The target was the HTH-type transcriptional regulator SarZ from Eubacteriales.

Target sequence: MSCEKVYYSDLFKKIANGQKAMLNHGVAQNDITYVQSLVLLFLNNMRCQFGSDHEVSQKDVEDYLLLKGSTVTRLLSRMEESELIQRVRSQKDCRSNYLVMTEKGESFVPVFYQVLDNVEQLMTDGFSQEEKETLMTLLQRVLKNIINAEITGSKIPISTKKQI

Starting binder sequence: FPEFRDDIGPGESRRKLLLLAFLAASIAMMILANDPDNPESREIARELAEMAEFLAERVPVSESTKKSAALARELLAQ

Backbone model:
């Protein structure tokens, strides 16, 4: 057995897991989960970006969370039972519904933003402003490269057994 | 508790492409909101918006994703 070098992919996985744990901890005292908080933030952002006339559907949440339709249905039903959201009849298609936050759900948005800000500051503690800007730009470039590679279809290569 | 990144099971490629389209559109909009005049940032945002539109032609993305990609393109054309 030998120690291998540390790959970026390992660091990203550990960072993502650590960040998720901190975010779950920060919202737990409000009796909501991290994933529920993400839905509330998404609803808030869509209204801020496109106005109150923009109707957010379950499909939008499925795309945002990248979860199966059945999983999102259960998530949204639990959020309805917790009175965080409700379904409202569409003004654009009276046969469909869209999602809106209740007053209770809206009250959690600023709490979640504060949790996000706290976690961001903890993660970048000791960084200069220039370091924060550089990190953001470099992460954006990494993401662009990953998306481009997936689009160009560089896959179905030689399969190997060696992995975890 | 729902799985946040389910890469297992049928339709993995479709789910991955949906995630990529949403991320590309969302990040393009984020860049343009935070640093609209930086040429390097604008070029990254342009590439991401083009990728989002490319993906939107191939997978059935949500209306929010389509609107985000379209808005990013309009802001980049200024």
């Amino acid at each position: 057995m030998s120690c291998e070098k540390v790959y970026y992919s390992d660091l990203f996985k550990k960072i993502a897991n650590g960040q998720k744990a901190m975010l779950n901890h920060g919202v737990a005292q409000n009796d909501i989960t991290y994933v529920q908080s993400l839905v509330l933030l998404f609803l808030n952002n869509m209204r801020c970006q496109f106005g109150s006339d923009h109707e957010v559907s379950q499909k939008d949440v499925e795309d945002y969370l990248l979860l199966k339709g059945s999983t999102v249905t259960r998530l949204l039903s639990r959020m309805e039972e917790s009175e965080l959201i409700q379904r409202v009849r569409s003004q654009k298609d009276c046969r469909s519904n869209y999602l809106v936050m209740t007053e209770k759900g809206e009250s959690f948005v600023p709490v979640f933003y504060q949790v996000l800000d706290n976690v961001e500051q903890l993660m970048t503690d000791g960084f200069s402003q220039e370091e924060k800007e550089t990190l953001m730009t470099l992460l954006q470039r990494v993401l662009k490269n990953i998306i481009n590679a997936e689009i160009t279809g560089s896959k179905i290569p030689i399969s190997t057994k060696k992995q975890i | 508790f729902p799985e946040f990144r389910d890469d297992i099971g049928p339709g993995e490629s479709r789910r991955k492409l949906l995630l990529l389209a949403f991320l590309a559109a969302s990040i393009a909009m984020m860049i343009l909101a935070n640093d609209p005049d930086n040429p390097e940032s604008r070029e990254i945002a342009r590439e991401l918006a083009e990728m989002a539109e490319f993906l939107a032609e191939r997978v059935p993305v949500s209306e929010s994703t389509k609107k985000s990609a379209a808005l990013a393109r309009e802001l980049l054309a200024q």

All structures and outcomes described here were computed, and none was confirmed by experiment.

The first design carried S64E, in helix 3 of the binder, and was predicted to bind about as well as the starting sequence. The serine had formed hydrogen bonds with the target's H54 and D60. A glutamate might be expected to sit poorly beside an aspartate, but the variant could not be placed reliably on the target, so the contacts did not explain the tolerance. The starting sequence remained the current lead.

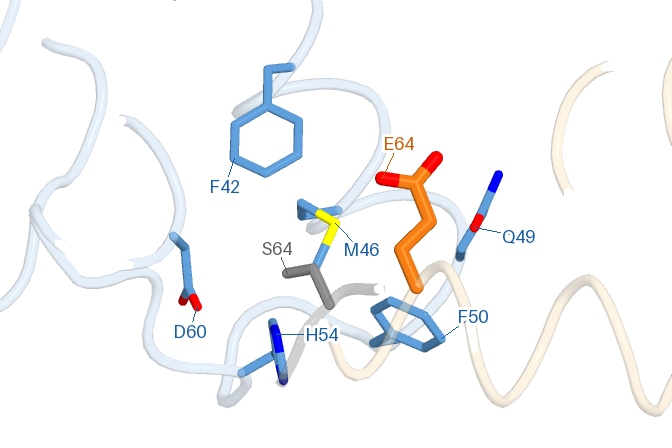
S64E, with the old side chain in gray, the new one in orange and target residues, including H54 and D60, in blue. Here and below, any dashes link polar atoms that lie close in one sampled model; the text goes by what most predictions agree on, which may be fewer bonds.

Combining L19Y in helix 1 with L48E in helix 2 gave a poorer predicted binder. L19 had rested against the target's L66, and L48 against its K144. Both mutations put polar groups in place of hydrocarbon, which may have cost nonpolar contact. The new binding geometry was uncertain, however, and neither mutation could be blamed individually. Both were set aside.

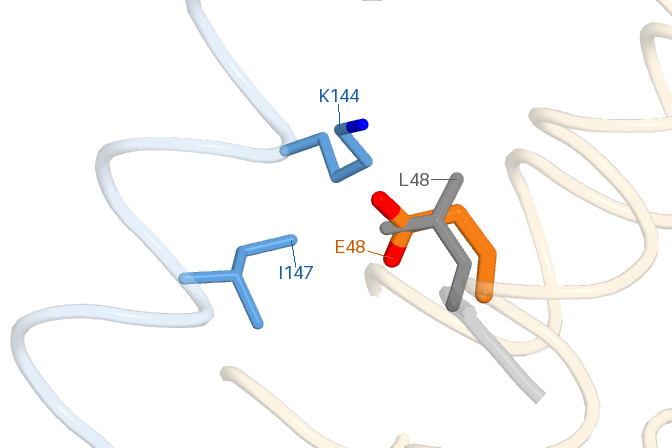
L48E, shown with target residues K144 and I147.

M30I and E47D together left predicted binding essentially unchanged and were not kept. M30, in helix 1, had only grazed the target's Q140, while E47, in helix 2, had formed a salt bridge with its K144. Aspartate retains the negative charge on a shorter side chain, but the modelled complex was too uncertain to show whether the pairing survived.

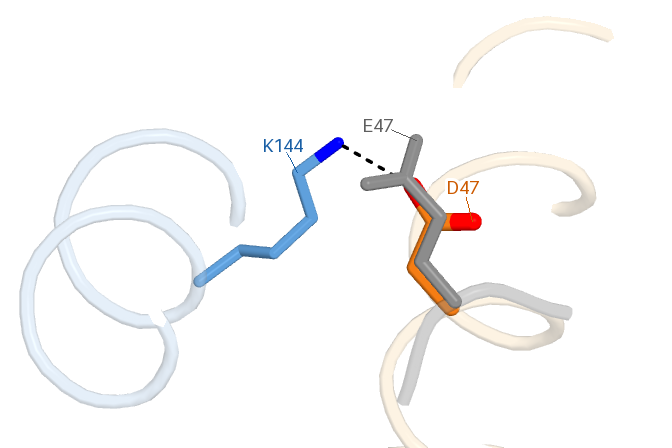
E47D, shown with target residue K144.

L19R, in helix 1, was predicted to strengthen binding greatly. The arginine preserved the leucine's contact with the target's L66 and also reached D63. It plausibly suited this mixed surface by offering a hydrocarbon stem to the leucine and a positive tip to the aspartate. The binder shifted as well: its L23 met the target's I147 and its M29 met Q49, while its F4 left L65 and its L20 and M51 left I147. Some of the gain may therefore have come from the new seating. This design became the current lead.

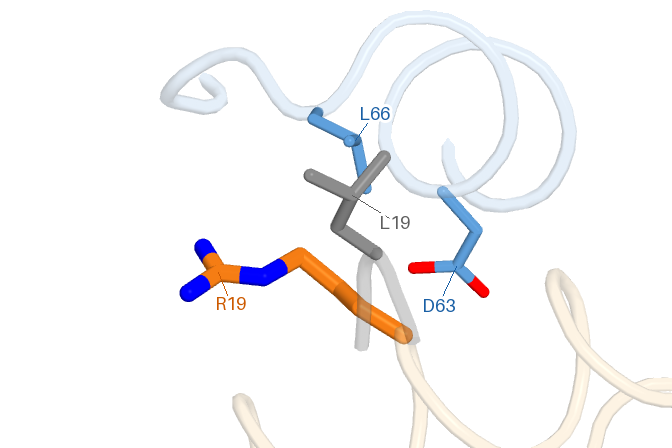
L19R, shown with target residues D63 and L66.

The helix 2 mutation E40H was computed to be unfavorable. The glutamate had lain against the target's T137 and formed a salt bridge with R141, whereas the histidine found no lasting partner. The binder also moved, and its M29 lost contact with the target's Q49. Removing a negative charge opposite an arginine was a likely cause, and E40 was retained.

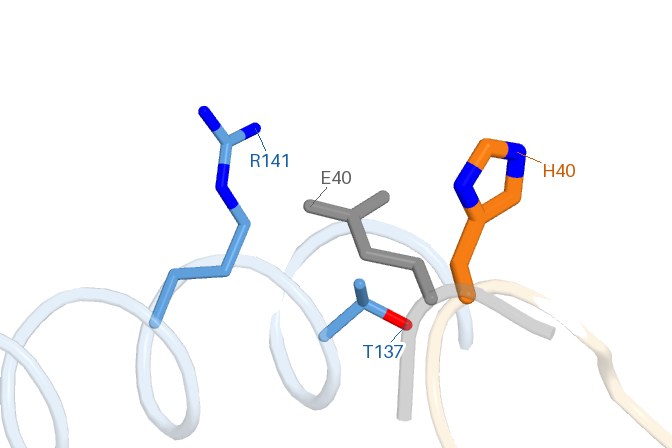
E40H, shown with target residues T137 and R141.

One helical turn along, I44V made no appreciable difference to predicted affinity. Valine touched the same target residues as isoleucine, namely Q140, R141 and K144. Both side chains are branched and nonpolar, and the extra carbon of isoleucine apparently contributed little. The current lead stayed as it was.

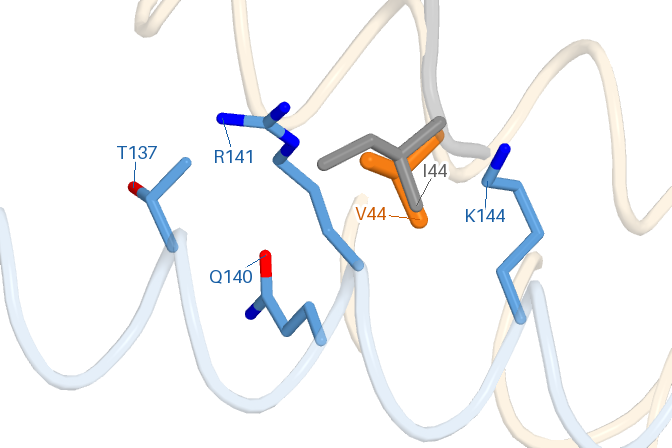
I44V, shown with target residues T137, Q140, R141 and K144.

E12V, in the loop before helix 1, was expected to enhance affinity. The glutamate had made no persistent contact, and the valine only brushed the target's E150, I151 and G153. The binder nevertheless settled differently. Its G9 formed a backbone-to-backbone hydrogen bond with the target's I151, and its R19 gained a salt bridge to D63 and a hydrogen bond to the backbone of L67. Removing a negative charge near the target's E150 may have let the loop approach more closely. V12 joined R19 in the current lead.

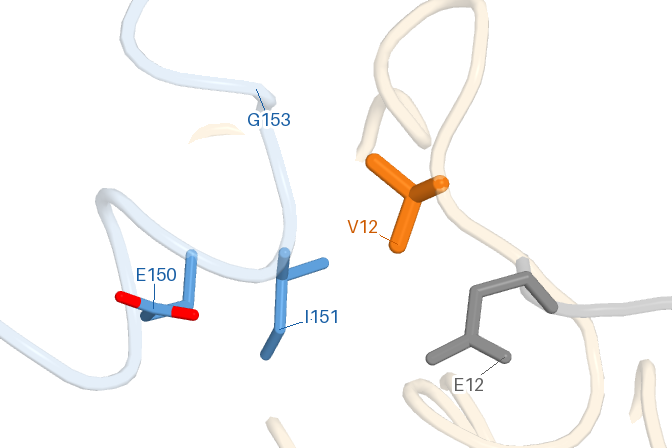
E12V, with the earlier binder superimposed on the new pose, shown with target residues E150, I151 and G153.

The charge reversal E47R, in helix 2, was predicted to weaken binding severely. Arginine still lay against the target's K144, but the salt bridge was gone, and the binder's M29 also lost its contacts with the target's Q49 and F50. Since the earlier design containing aspartate here had been tolerated, charge seemed to matter more than side-chain length opposite this lysine. The mutation was dropped.

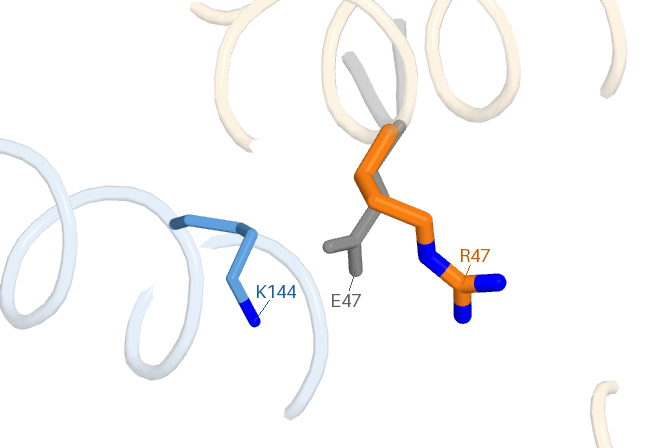
E47R, shown with target residue K144.

S62T, in the loop before helix 3, was computed to be neutral. In the current lead the serine made only glancing contact with the target's D60, and threonine formed a hydrogen bond to it. Such a bond may yield little when both partners could otherwise bond to water. Serine was kept.

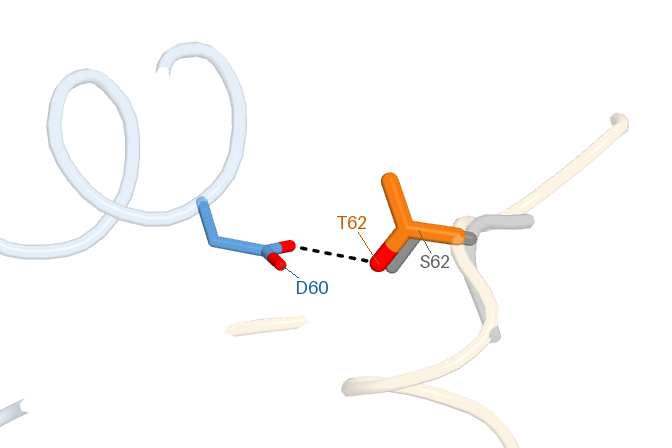
S62T, shown with target residue D60.

At the neighboring position in helix 3, E63L gave an equivalent predicted binder. Glutamate had skimmed the target's H54 and K92, while leucine settled more fully against H54. The added nonpolar contact, probably at the rim of the interface, brought no net advantage, and the mutation was not carried forward.

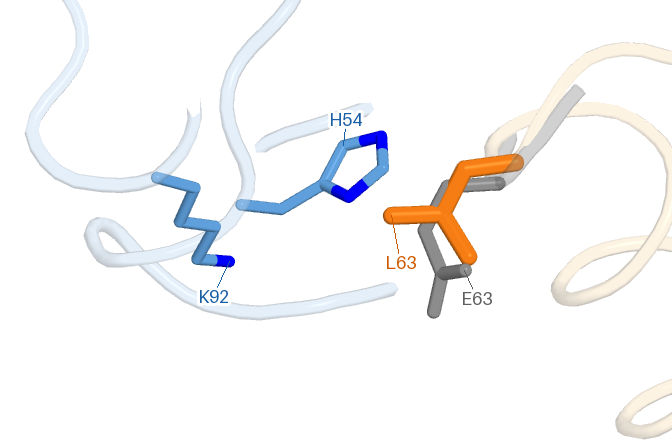
E63L, shown with target residues H54 and K92.

R15W, in helix 1, was expected to reduce affinity sharply. The arginine had formed a salt bridge with the target's E62, despite lying close to the positive K59. Tryptophan exchanged this for contact with the target's L66. In addition, the binder's R19 lost its salt bridge to D63 and its hydrogen bond to the L67 backbone, and the binder's M29 parted from F50. The bulky ring thus appeared both to remove a charge pair and to disturb the polar network beside it. R15 stayed.

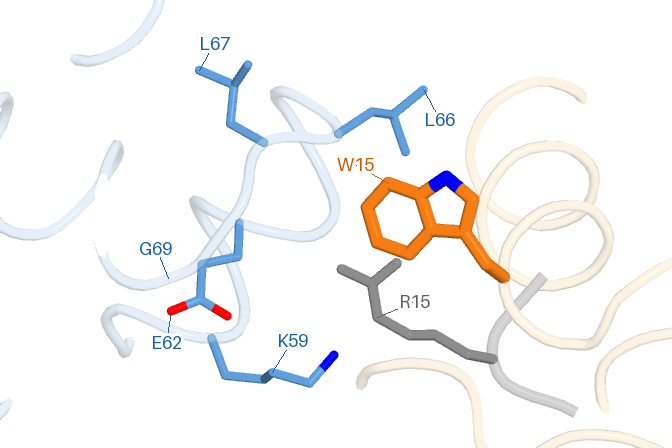
R15W, shown with target residues including K59, E62, L66 and L67.

S26Y, farther along helix 1, was predicted to boost binding substantially. Serine had made no stable contact, whereas tyrosine nestled against the target's F42, M46 and Y64 and formed a hydrogen bond with N45. The ring probably filled a hydrophobic space that serine was too small to occupy, with a polar partner available for its hydroxyl. Nearby, the binder's R19 gained a hydrogen bond to the backbone of the target's E62, its M30 met N45, and its L23 moved from I147 to L66. This design became the current lead.

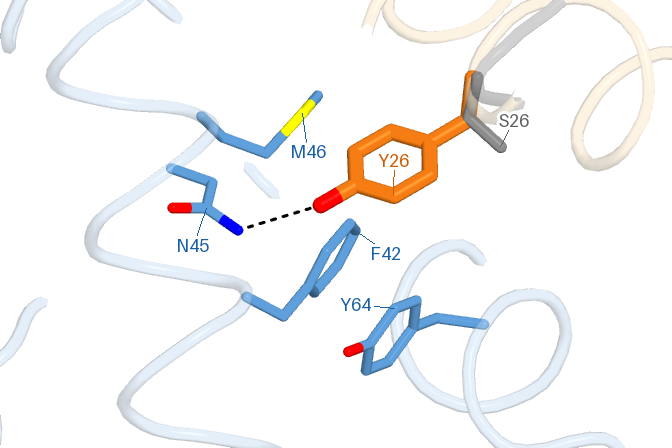
S26Y, shown with target residues F42, N45, M46 and Y64.

A design pairing I44V in helix 2 with K67R in helix 3 showed no clear change in predicted binding. Valine again preserved the contacts with the target's Q140, R141 and K144. Arginine, like the lysine before it, lay along the target's F50 and H54, and it added a hydrogen bond to H54. Both mutations conserved the character of the side chain, and neither was adopted.

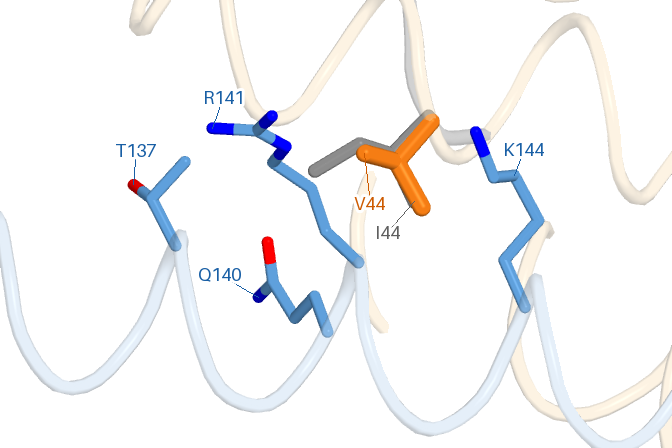
I44V in the design that also carried K67R, shown with target residues T137, Q140, R141 and K144.

The helix 1 mutation L23F produced a poorer predicted binder. Leucine had touched the target's L66, while phenylalanine engaged L143 and I147 instead, and the binder's R19 lost its hydrogen bond to the backbone of the target's E62. The new partners were suitably hydrophobic, so the difficulty may have been the size and rigidity of the ring. Leucine was retained.

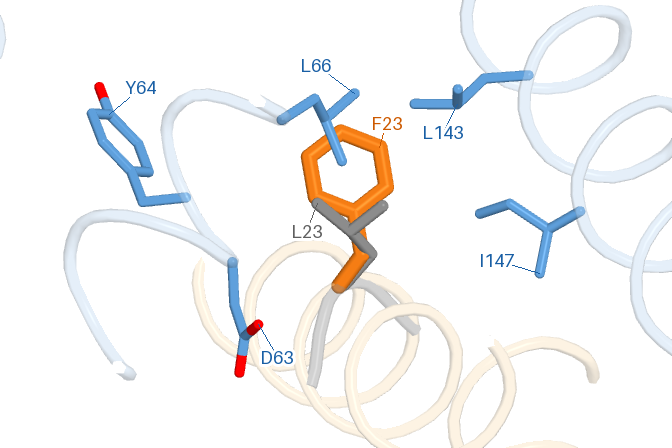
L23F, shown with target residues including L66, L143 and I147.

S41Q, in helix 2, was expected to leave affinity much as it was. Serine had formed a hydrogen bond with the target's Q140. The longer glutamine bonded to T137 instead and leaned on both residues, while the binder's N38 gained a hydrogen bond to the target's E133. The new interactions apparently did no more than replace the old, and the current lead was unchanged.

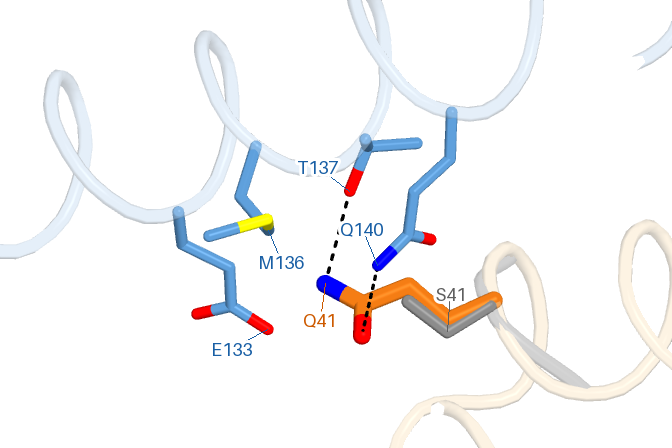
S41Q, shown with target residues E133, M136, T137 and Q140.

The loop mutations D7G and D35F, made together, were computed to be favorable. Neither aspartate had held a steady contact. F35 now rested on the target's M136, and G7 lightly touched its T152. Near the binder's N terminus, P2 and F4 gained backbone hydrogen bonds to the target's N148, and P2 met T152, although the binder's M30 left N45. Glycine may have freed this segment to lie along the target, and phenylalanine may have extended the hydrophobic contact, but their contributions could not be separated. Both entered the current lead.

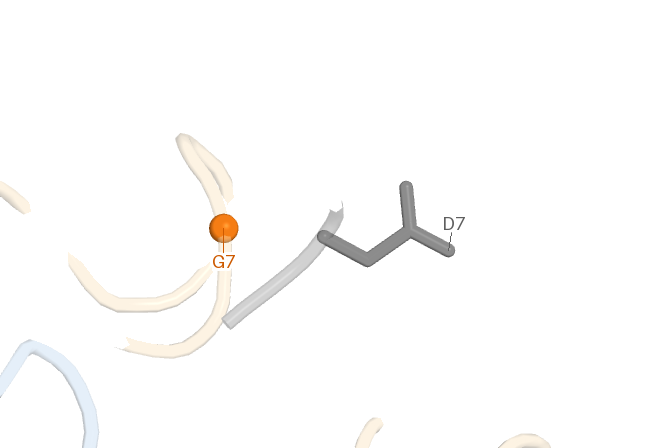
D7G, with no target residue near enough to be drawn.

S41H, in helix 2, was predicted to have little effect on binding. Histidine maintained the serine's hydrogen bond to the target's Q140 and added contact with M136 and T137. As with glutamine, the position accommodated a larger polar side chain without evident benefit, so serine remained.

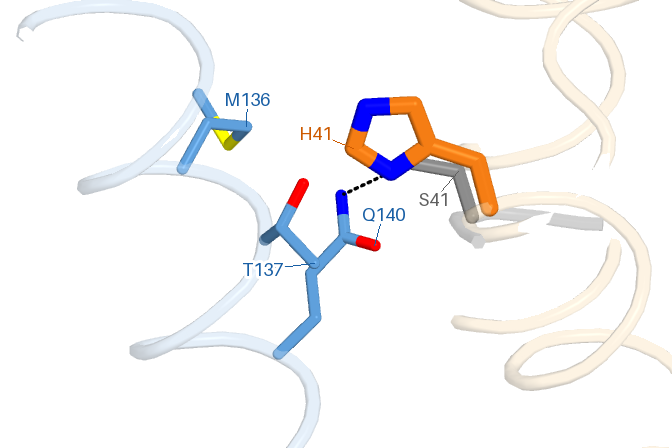
S41H, shown with target residues M136, T137 and Q140.

E63R, in helix 3, gave a predicted binder on a par with the current lead and was not kept. Arginine lay against the target's H54 as glutamate had, but brought a positive charge near its K92. Elsewhere, the binder's M30 regained contact with the target's N45. Acidic, nonpolar and basic residues had all fared alike at position 63, suggesting that little depended on this side chain.

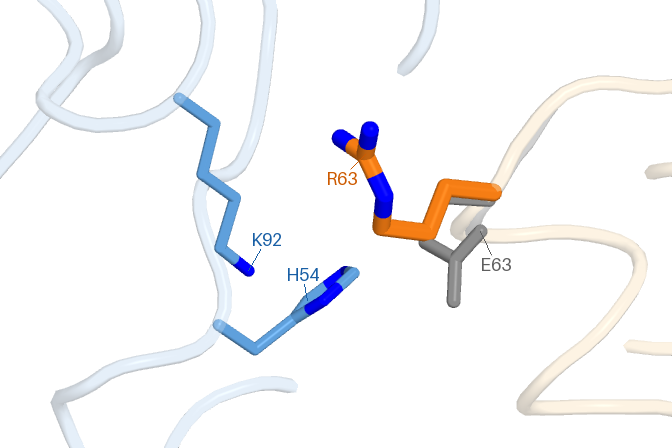
E63R, shown with target residues H54 and K92.

The best design overall carried D7G, E12V, L19R, S26Y and D35F. It was a far better predicted binder than the starting sequence, and its interface was modelled with confidence.

Final binder sequence: FPEFRDGIGPGVSRRKLLRLAFLAAYIAMMILANFPDNPESREIARELAEMAEFLAERVPVSESTKKSAALARELLAQ

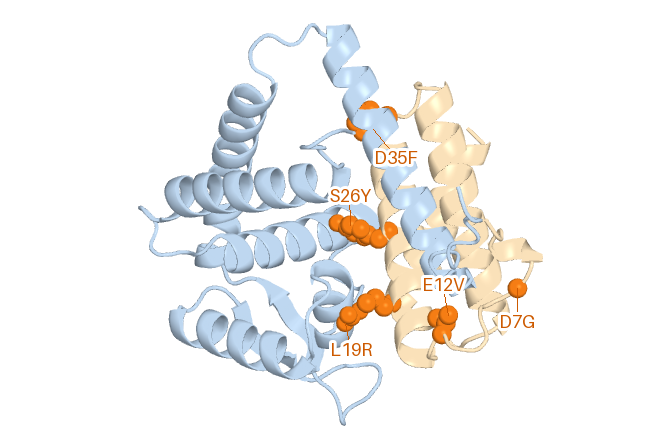
The whole final complex, with the target in pale blue, the binder in pale orange and the side chains that differ from the start as orange spheres.

Taken together, the predictions favored a binder whose helix 1 matched both the acidic and the hydrophobic parts of the target surface. Arginines at binder positions 15 and 19 suited the target's E62 and D63, with R19 also covering L66 and bonding to the nearby backbone. Tyrosine at position 26 suited the target's F42, M46 and Y64, where it could also bond to N45. Around it, the binder's F22, L23 and I27 supplied further nonpolar contact, although only position 23 was varied, and there leucine was preferred to phenylalanine.

On helix 2, the predictions favored acidic residues at positions 40 and 47, near the target's R141 and K144, and accepted either isoleucine or valine at position 44. In the loops they favored valine over glutamate at position 12, and glycine at 7 together with phenylalanine at 35 over the original aspartates. These changes accompanied new backbone hydrogen bonds from the binder's N-terminal segment to the target around N148 and I151. Binder positions 41, 62, 63 and 67 tolerated the mutations tried, but extra contacts there brought no predicted gain. The changes to avoid were a positive charge at 47, loss of the acid at 40, bulky rings in place of R15 or L23 and, for less clear reasons, the combination of L19Y and L48E.